The starting design is a nanobody that uses two of its loops, CDR2 and CDR3, to lie against a largely helical surface of its target, a Peptococcaceae protein of the ribosomal L7Ae/L30e/S12e/Gadd45 family. All the structures and binding effects that follow are computed, and none has been measured.

The target sequence: MLQPMYQLLGLACRAGKLVSGDLAVKDAVAGGKGKLLLIAGDCSERTSNNFKQLALKYKIPLLECSTKADLGGSIGKTPRSVAVVIGDDFAQGVLKAAENGGVSVVKL

The starting nanobody, numbered sequentially rather than by an antibody scheme: QVQLVESGGGLVQAGGSLRLSCAVSGRTSSIGNMGWFRQAPGKEREFVAGIVLEYDFTYVADSAKGRFTISRDNAKNSVYLQMDSLKPEDTALYYCAAEGPNEYLRGIEADGYDYWGQGTQVTVSS

The predicted pose of the binder on its target:
Amino acid sequence: MLQPMYQLLGLACRAGKLVSGDLAVKDAVAGGKGKLLLIAGDCSERTSNNFKQLALKYKIPLLECSTKADLGGSIGKTPRSVAVVIGDDFAQGVLKAAENGGVSVVKL
Amino acid sequence: QVQLVESGGGLVQAGGSLRLSCAVSGRTSSIGNMGWFRQAPGKEREFVAGIVLEYDFTYVADSAKGRFTISRDNAKNSVYLQMDSLKPEDTALYYCAAEGPNEYLRGIEADGYDYWGQGTQVTVSS
């Protein structure tokens, strides 16, 4: 069974409320659409730090997922280092599911 | 086996409101996600709103955001669509649909839903 957080990420993607990949995520955040950032726990330290700084700059909550494979798999794609939820309703749903599953927002 | 029965459709003037109901019967444990879809004459069936029952998580199509609200009443085994600020373009046959508690919920994709109601007509006059 996928964790509730990952199930909602997949639904967000199918609803057109999630983008993934470094460039697409940076563009969405810079355009003011990013509501919740996700980074994979096994991405490089450089990638992790870059997106943590992006989250801090734009005041966007950030969650650390377990792996690139889990993040990519949840949205029906190959491994992904990063994604962003662009819908307020989906972002709040994912945050609630993550907190209920023992996954905390990354302190910045 | 799950059965879905819609009600509450009708004729309403633009700017008005309607509340659609979907009564759910049968093996309700076979349901993970429910949605409202609509189909206008000559158009494809389109997603309106959905609810993931386990988490009470609701989501609404952009065309309906701010105007439509999906909700449920567990005691009555019913799901509702409150439609406010109705427009003539909301005129359509409205369907309630359900899909099982799958790992990969289809959400807005109609072909992922296993159970469908017969539909209730909503007509919005100008």

In CDR2, Y55 rests on the target's P4, Q7 and L8 and hydrogen bonds to Q7. F57 sits among target residues L8, L11, D89, F90 and G93, while Y59 covers L11 and F90. Nearby, the framework's D62 forms a salt bridge with the target's K17.

In CDR3, E103 and Y104 meet the target's N-terminal tip, M1 and L2. The backbones of N102 and L105 hydrogen bond to target Q7 and R14 respectively, and I108 leans on R14 and A15. Every replacement below is in the nanobody, and each mutant is built on and compared with the template, the best design so far.

The first mutant carries V52T, R106H and I108V, and computed binding goes down sharply. V52 and R106 only graze the target, near L11, whereas I108 lies against R14 and A15. The shorter valine may cover that spot less well, but the mutant has no reliable pose in which to check.

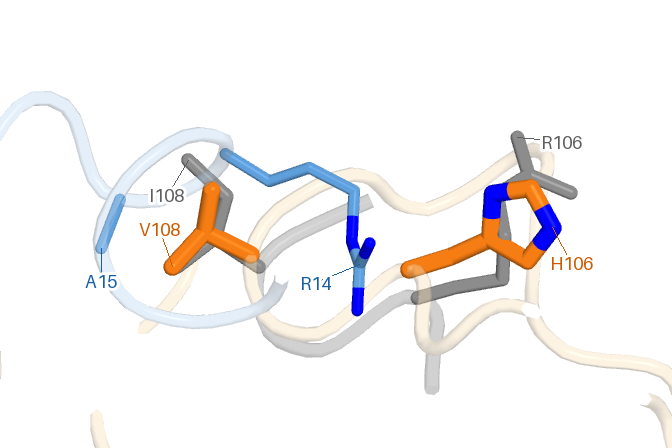
I108V and R106H near target R14 and A15, with old side chains in gray, new ones in orange and target residues in blue. Only one of the repeated predictions is pictured each time, with dashes for its possible hydrogen bonds; the discussion ignores those that don't recur across predictions.

With F57E and R106Q, computed binding falls a long way, and no dependable complex emerges. Glutamate puts a negative charge where a ring lay among the target's L8, L11 and F90, close to the acidic D89. That looks unfavorable, though the loss of R106 may also count.

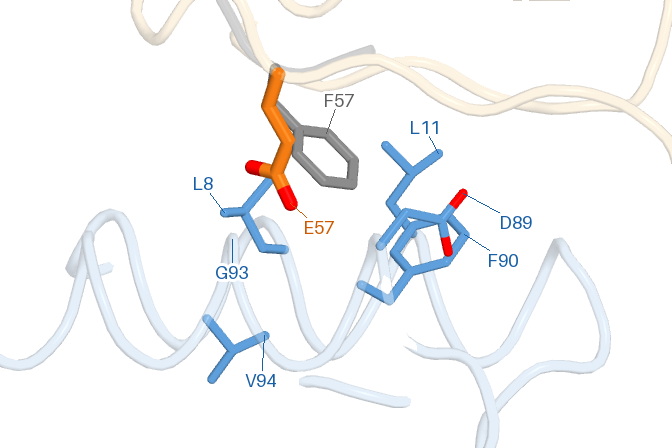
F57E, overlaid on the template's pose, among target L8, L11, D89, F90 and G93.

Pairing Y55L with F57K sends computed binding down and leaves the placement uncertain. Leucine cannot make the hydrogen bond that Y55 offers target Q7. Lysine might in principle pair with target D89, but a flexible, charged chain is probably a poor substitute for a ring on the neighboring leucines.

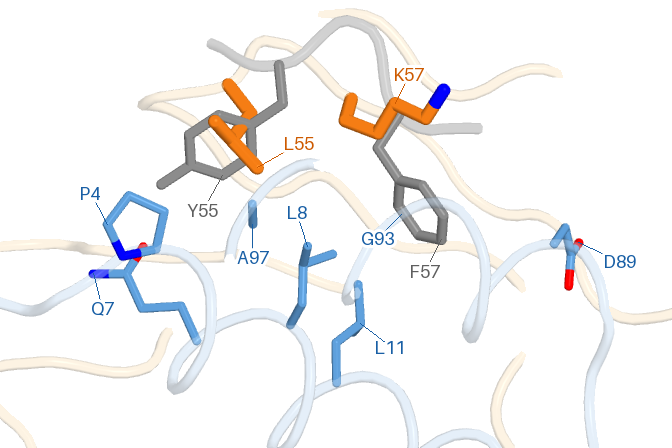
Y55L and F57K beside target P4, Q7, L8, L11 and D89.

F57R and Y59W together bring a large drop in computed binding. Both original rings touch the target's L11 and F90, so this patch receives a charge and a bulkier ring at once. Either could disturb the fit, and the model settles on no clear arrangement.

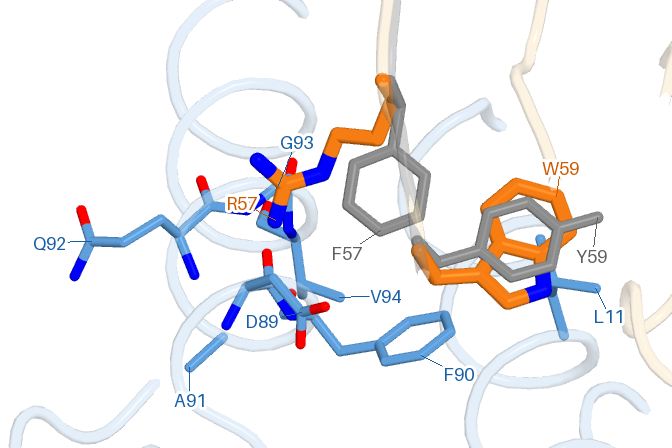
F57R and Y59W, superimposed on the template's pose, near target L11, D89, F90 and G93.

Next come F57I and Y104M, and computed binding goes down. Both new side chains are hydrophobic, yet the nanobody finds no convincing position. Branched isoleucine may not reproduce the flat face that F57 presents to target F90 and G93, and methionine also alters the contact with target L2.

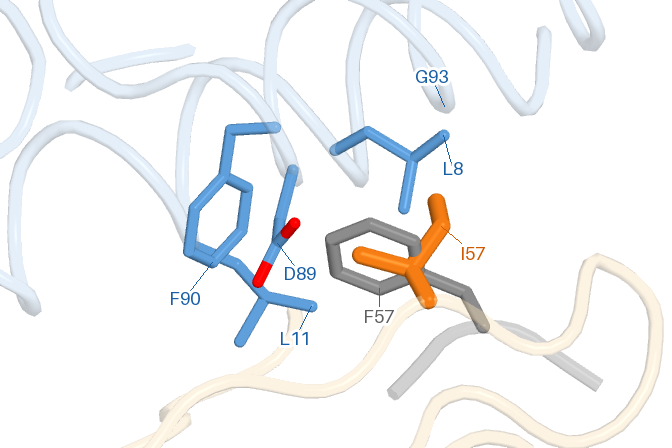
F57I among target L8, L11, D89, F90 and G93.

For Y59N with L105S, computed binding is far lower. Y59 covers target L11 and F90, and L105 lies along target Q7. Small polar residues would plausibly leave both areas more exposed, although the predicted structure is too uncertain to show it.

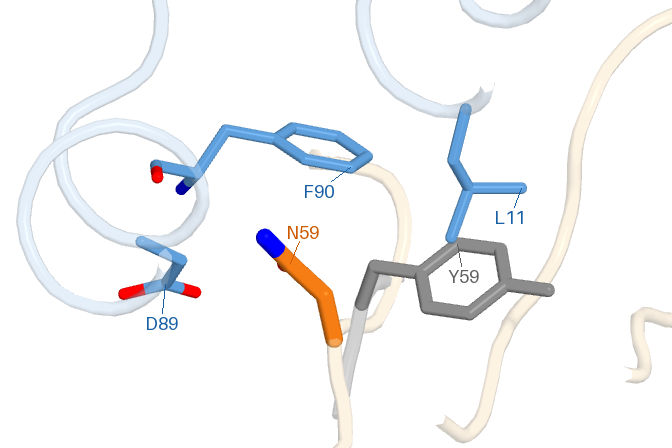
Y59N next to target L11, D89 and F90.

Combining F57P, Y104D and L105T takes computed binding steeply down, with no trustworthy pose. The side chains that touched the target's F90, L2 and Q7 all shrink. Proline also restricts the backbone and removes its amide hydrogen, which could reshape CDR2.

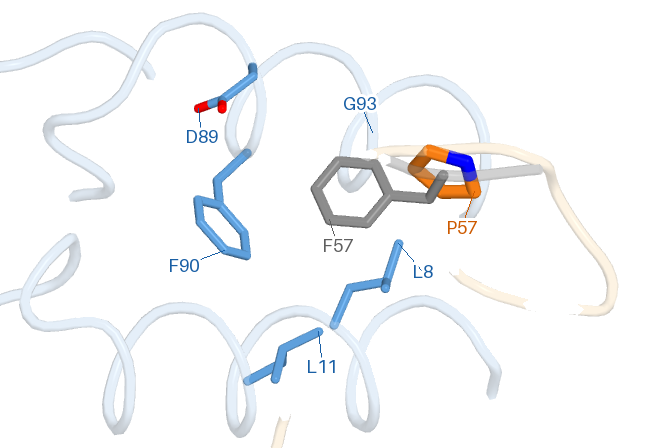
F57P, placed on the template's pose, facing target L8, L11, F90 and G93.

Under L105F and R106D, computed binding drops heavily. The backbone of L105 hydrogen bonds to target R14, and a larger side chain might push it out of position. R106 only brushes L11 and R14, but reversing its charge could affect the loop itself. The model yields no firm complex to test either idea.

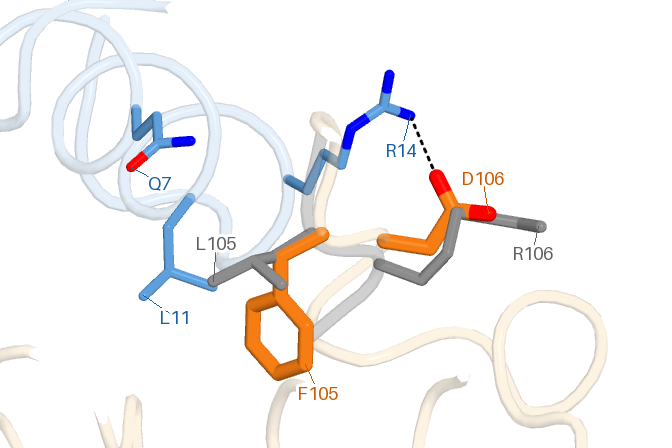
L105F and R106D near target Q7, L11 and R14.

R106D appears again, now with F57M, and computed binding goes far down without a settled pose. Methionine suits target L8 and L11 chemically but lacks the rigid ring of F57. Since this mutant and the previous one share R106D, that replacement could account for much of both losses.

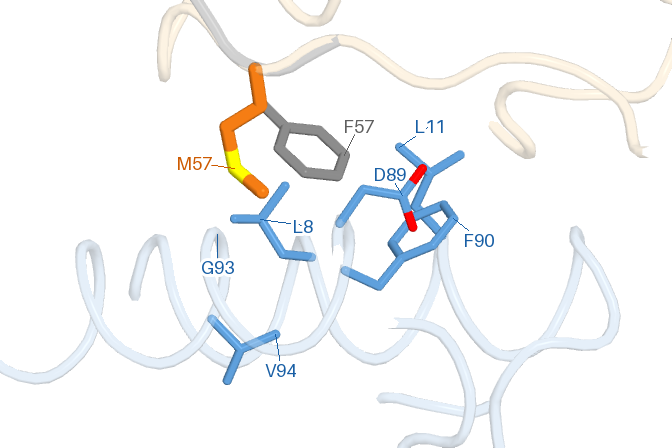
F57M, mapped onto the template's pose, with target L8, L11, D89, F90 and G93.

F57L plus R106I also gives much lower computed binding, and the docking is unresolved. Leucine keeps the nonpolar character of F57 but offers less surface to the target's L8, L11 and F90. R106 has little target contact to lose, so any part it plays may be indirect.

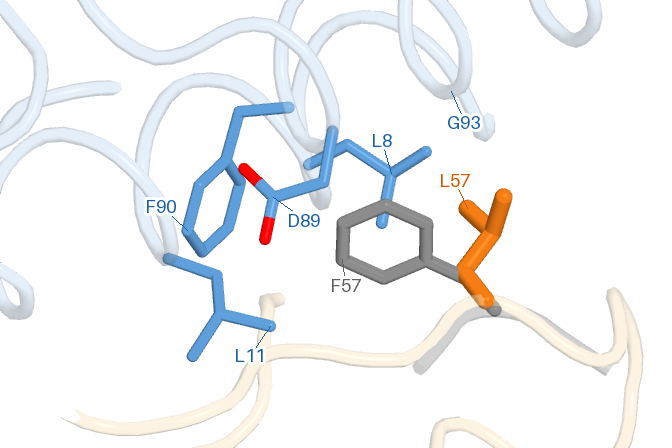
F57L, laid over the template's pose, among target L8, L11, F90 and G93.

When E103R joins L105F, computed binding plunges. E103 hydrogen bonds to the backbone of target M1 and rests on M1 and L2. Arginine reverses its charge beside the N-terminus, while phenylalanine may crowd target Q7. Both explanations remain guesses, as no credible pose is found.

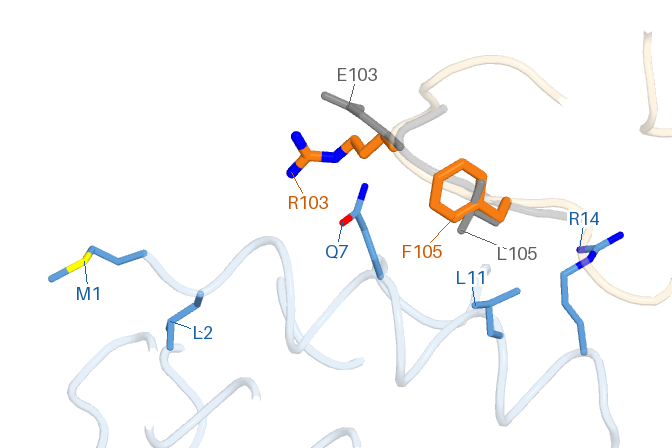
L105F and E103R alongside target M1, L2, Q7, L11 and R14.

The combination of F57H, L105F and I108F lowers computed binding greatly and leaves the binding mode undefined. Histidine keeps a ring against target L8 and F90, but a smaller, more polar one. The two phenylalanines add bulk near target R14, where leucine and isoleucine may already fill the space.

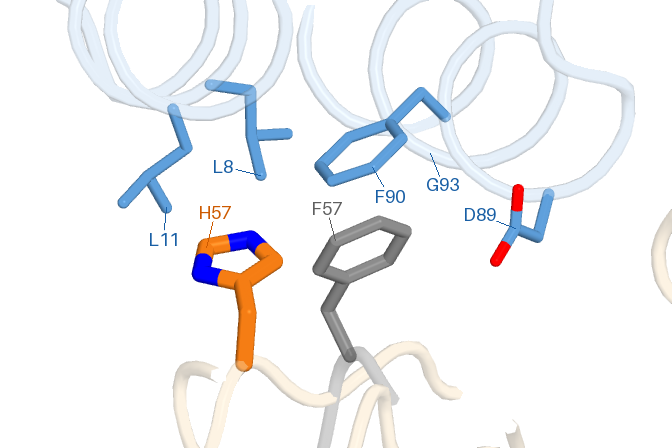
F57H surrounded by target L8, L11, D89, F90 and G93.

With Y104E and G107M, computed binding goes up. G107 hardly reaches the target's L11, whereas methionine packs against it, adding a nonpolar contact where there was no side chain. E104 gives up the tyrosine's contact with target L2 and lightly touches R14, whose charge complements its own.

The neighbors adjust too. Y59 trades target L11 for A15 and D89, F57 loses contact with D89, and the backbone of E103 gains a hydrogen bond to Q7. Covering L11 is a plausible source of the gain, though the two replacements cannot be credited separately. Both carry forward in the new template.

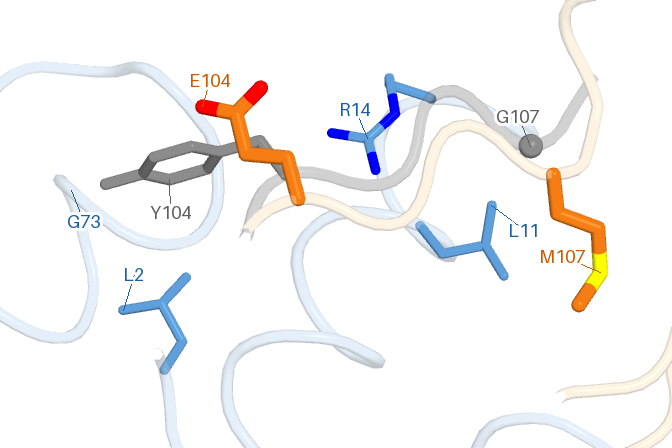
Y104E and G107M with target L2, L11 and R14.

On that template, P101Y, N102T and E103Q send computed binding up. P101 only skims target M1, and Y101 makes no lasting target contact. T102 keeps the backbone hydrogen bond to target Q7. Q103 gives up the glutamate's bonds to M1 and Q7 for one to the backbone of Q3, and I108 loses a contact with L11.

These contacts do not obviously explain the gain, which may come from a change in the loop's preferred shape. All three replacements join the template.

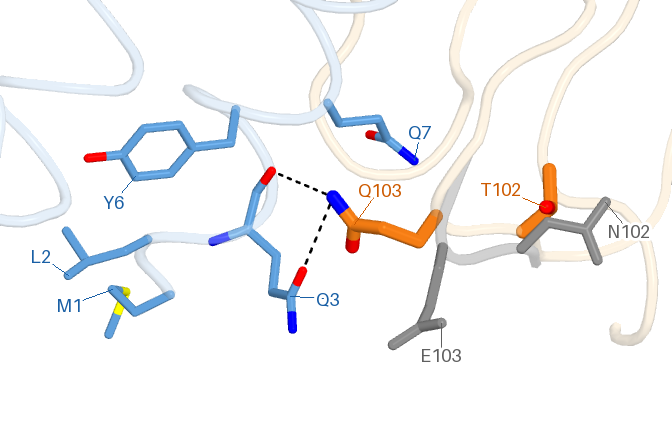
E103Q and N102T near target M1, L2, Q3, Y6 and Q7.

Q103S, L105F and the reversion M107G cut computed binding severely, and the pose becomes unreliable. Serine may be too short to reach the backbone of target Q3. In this template both L105 and M107 lie on target L11, so one of its partners changes shape while the other loses its side chain.

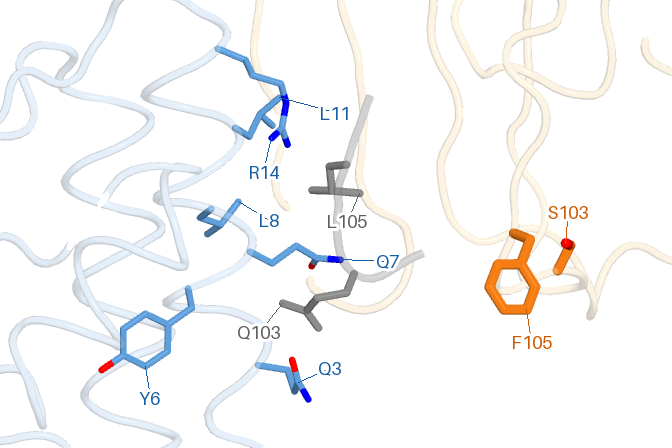
L105F and Q103S, overlaid on the earlier pose, near target Q3, Q7, L11 and R14.

After Y55D and L105T, computed binding is down by a wide margin. Aspartate sets a short, charged group where tyrosine covered target P4 and L8, and threonine has less reach toward Q7 and L11. Lost packing is the likely cost, though the prediction offers no clear structure.

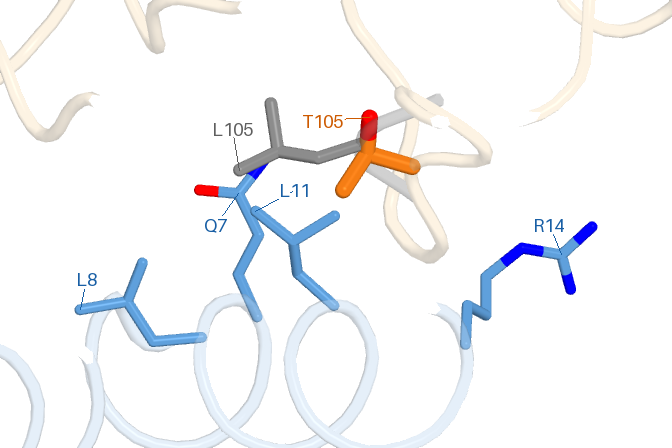
L105T beside target Q7, L8, L11 and R14.

Y55R with Q103D produces a steep fall in computed binding and no well-defined complex. Arginine can donate hydrogen bonds but may not sit on target P4 and L8 as a ring does. Aspartate is shorter than glutamine and lacks its amide, which may cost the bond to target Q3.

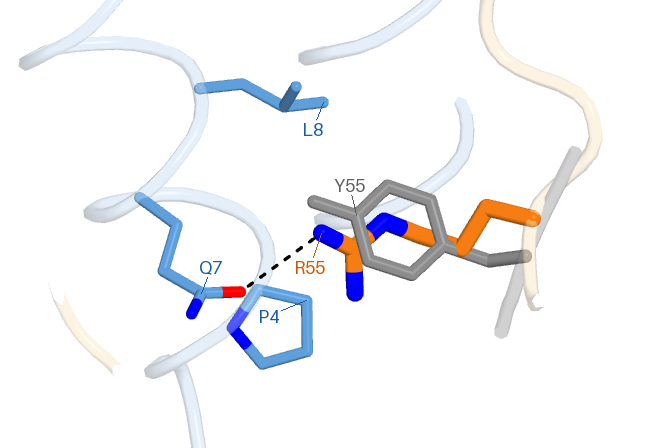
Y55R next to target P4, Q7 and L8.

Computed binding goes down a long way with Y55F, Y59L and T102D, and here the new contacts can be read. F55 still rests on target P4 and L8 but, lacking the hydroxyl, loses the hydrogen bond to Q7. L59 keeps target F90 and lets go of A15 and D89. D102 preserves the backbone bond to Q7, and I108 regains L11. The visible losses point to the two tyrosines, although the added charge could contribute.

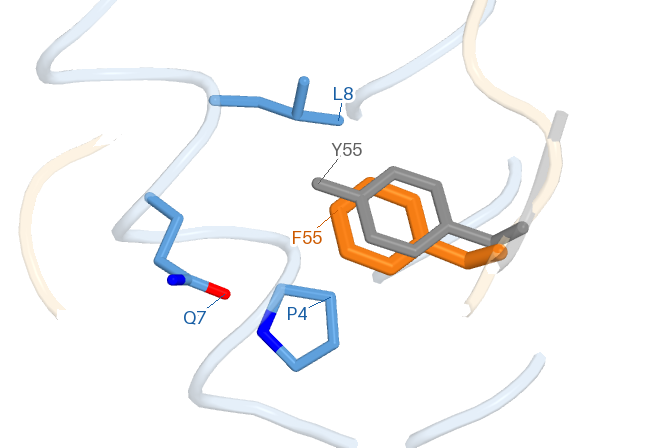
Y55F against target P4, Q7 and L8.

With F57I, Y59L and L105Y, computed binding again drops sharply, and the nanobody has no secure placement. Both rings on target F90 become smaller aliphatic groups, while a ring replaces the leucine on Q7 and L11. All three can still offer nonpolar surface, which suggests that shape matters as well.

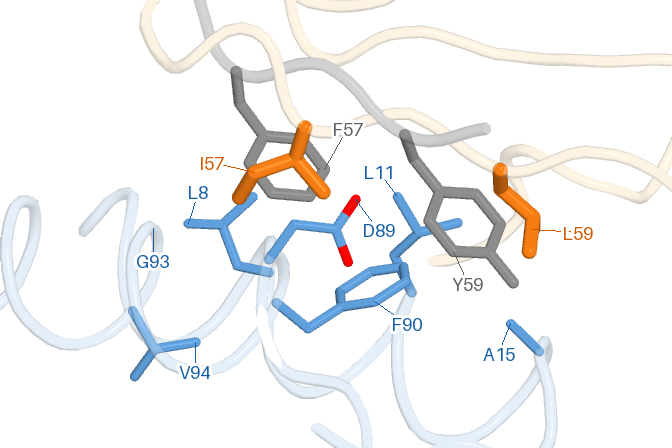
F57I and Y59L facing target L8, L11, A15, D89, F90 and G93.

The best design overall is the template carrying P101Y, N102T, E103Q, Y104E and G107M, all in CDR3. Its computed binding is far above that of the start, and its interface is predicted with moderate confidence. In this final model, E104 forms a salt bridge with target R14, and the framework's K65 forms one with target D89.

The final sequence: QVQLVESGGGLVQAGGSLRLSCAVSGRTSSIGNMGWFRQAPGKEREFVAGIVLEYDFTYVADSAKGRFTISRDNAKNSVYLQMDSLKPEDTALYYCAAEGYTQELRMIEADGYDYWGQGTQVTVSS

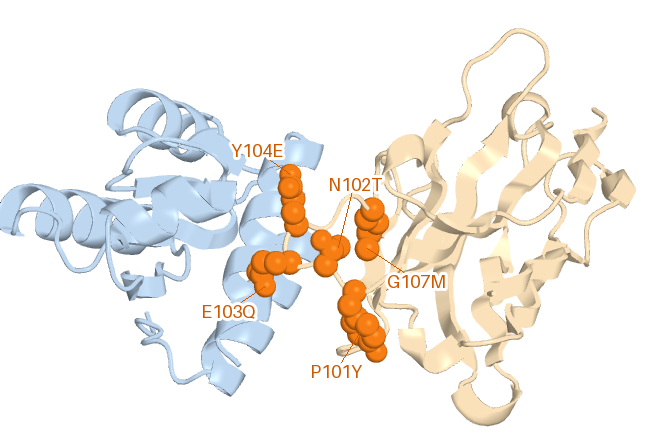
The whole final complex, with the target in pale blue, the nanobody in pale orange and side chains that differ from the start as orange spheres.

For this target, the predictions favor aromatic rings over the helical surface from P4 and L8 to F90 and G93. In the nanobody, that means tyrosine at 55, with its hydroxyl reaching target Q7, phenylalanine at 57 and tyrosine at 59. From CDR3 they favor flexible or branched nonpolar side chains: L105 and M107 on target L11, and I108 on R14 and A15.

Around that core, the favored design keeps backbone hydrogen bonds from positions 102 and 105 to target Q7 and R14, and a glutamine at 103 for the backbone of Q3. It also pairs opposite charges, with D62, K65 and E104 facing the target's K17, D89 and R14. Contact with the target's M1 and L2 appears dispensable.

The predictions argue against putting charged, small or aliphatic residues in place of the CDR2 rings, and against swapping L105 for a ring or a small polar residue. They also suggest keeping R106 despite its slight contact, since every mutant that changes it fares much worse. Because replacements always come in groups, these preferences are inferred from recurring patterns, and none is established for a single position alone.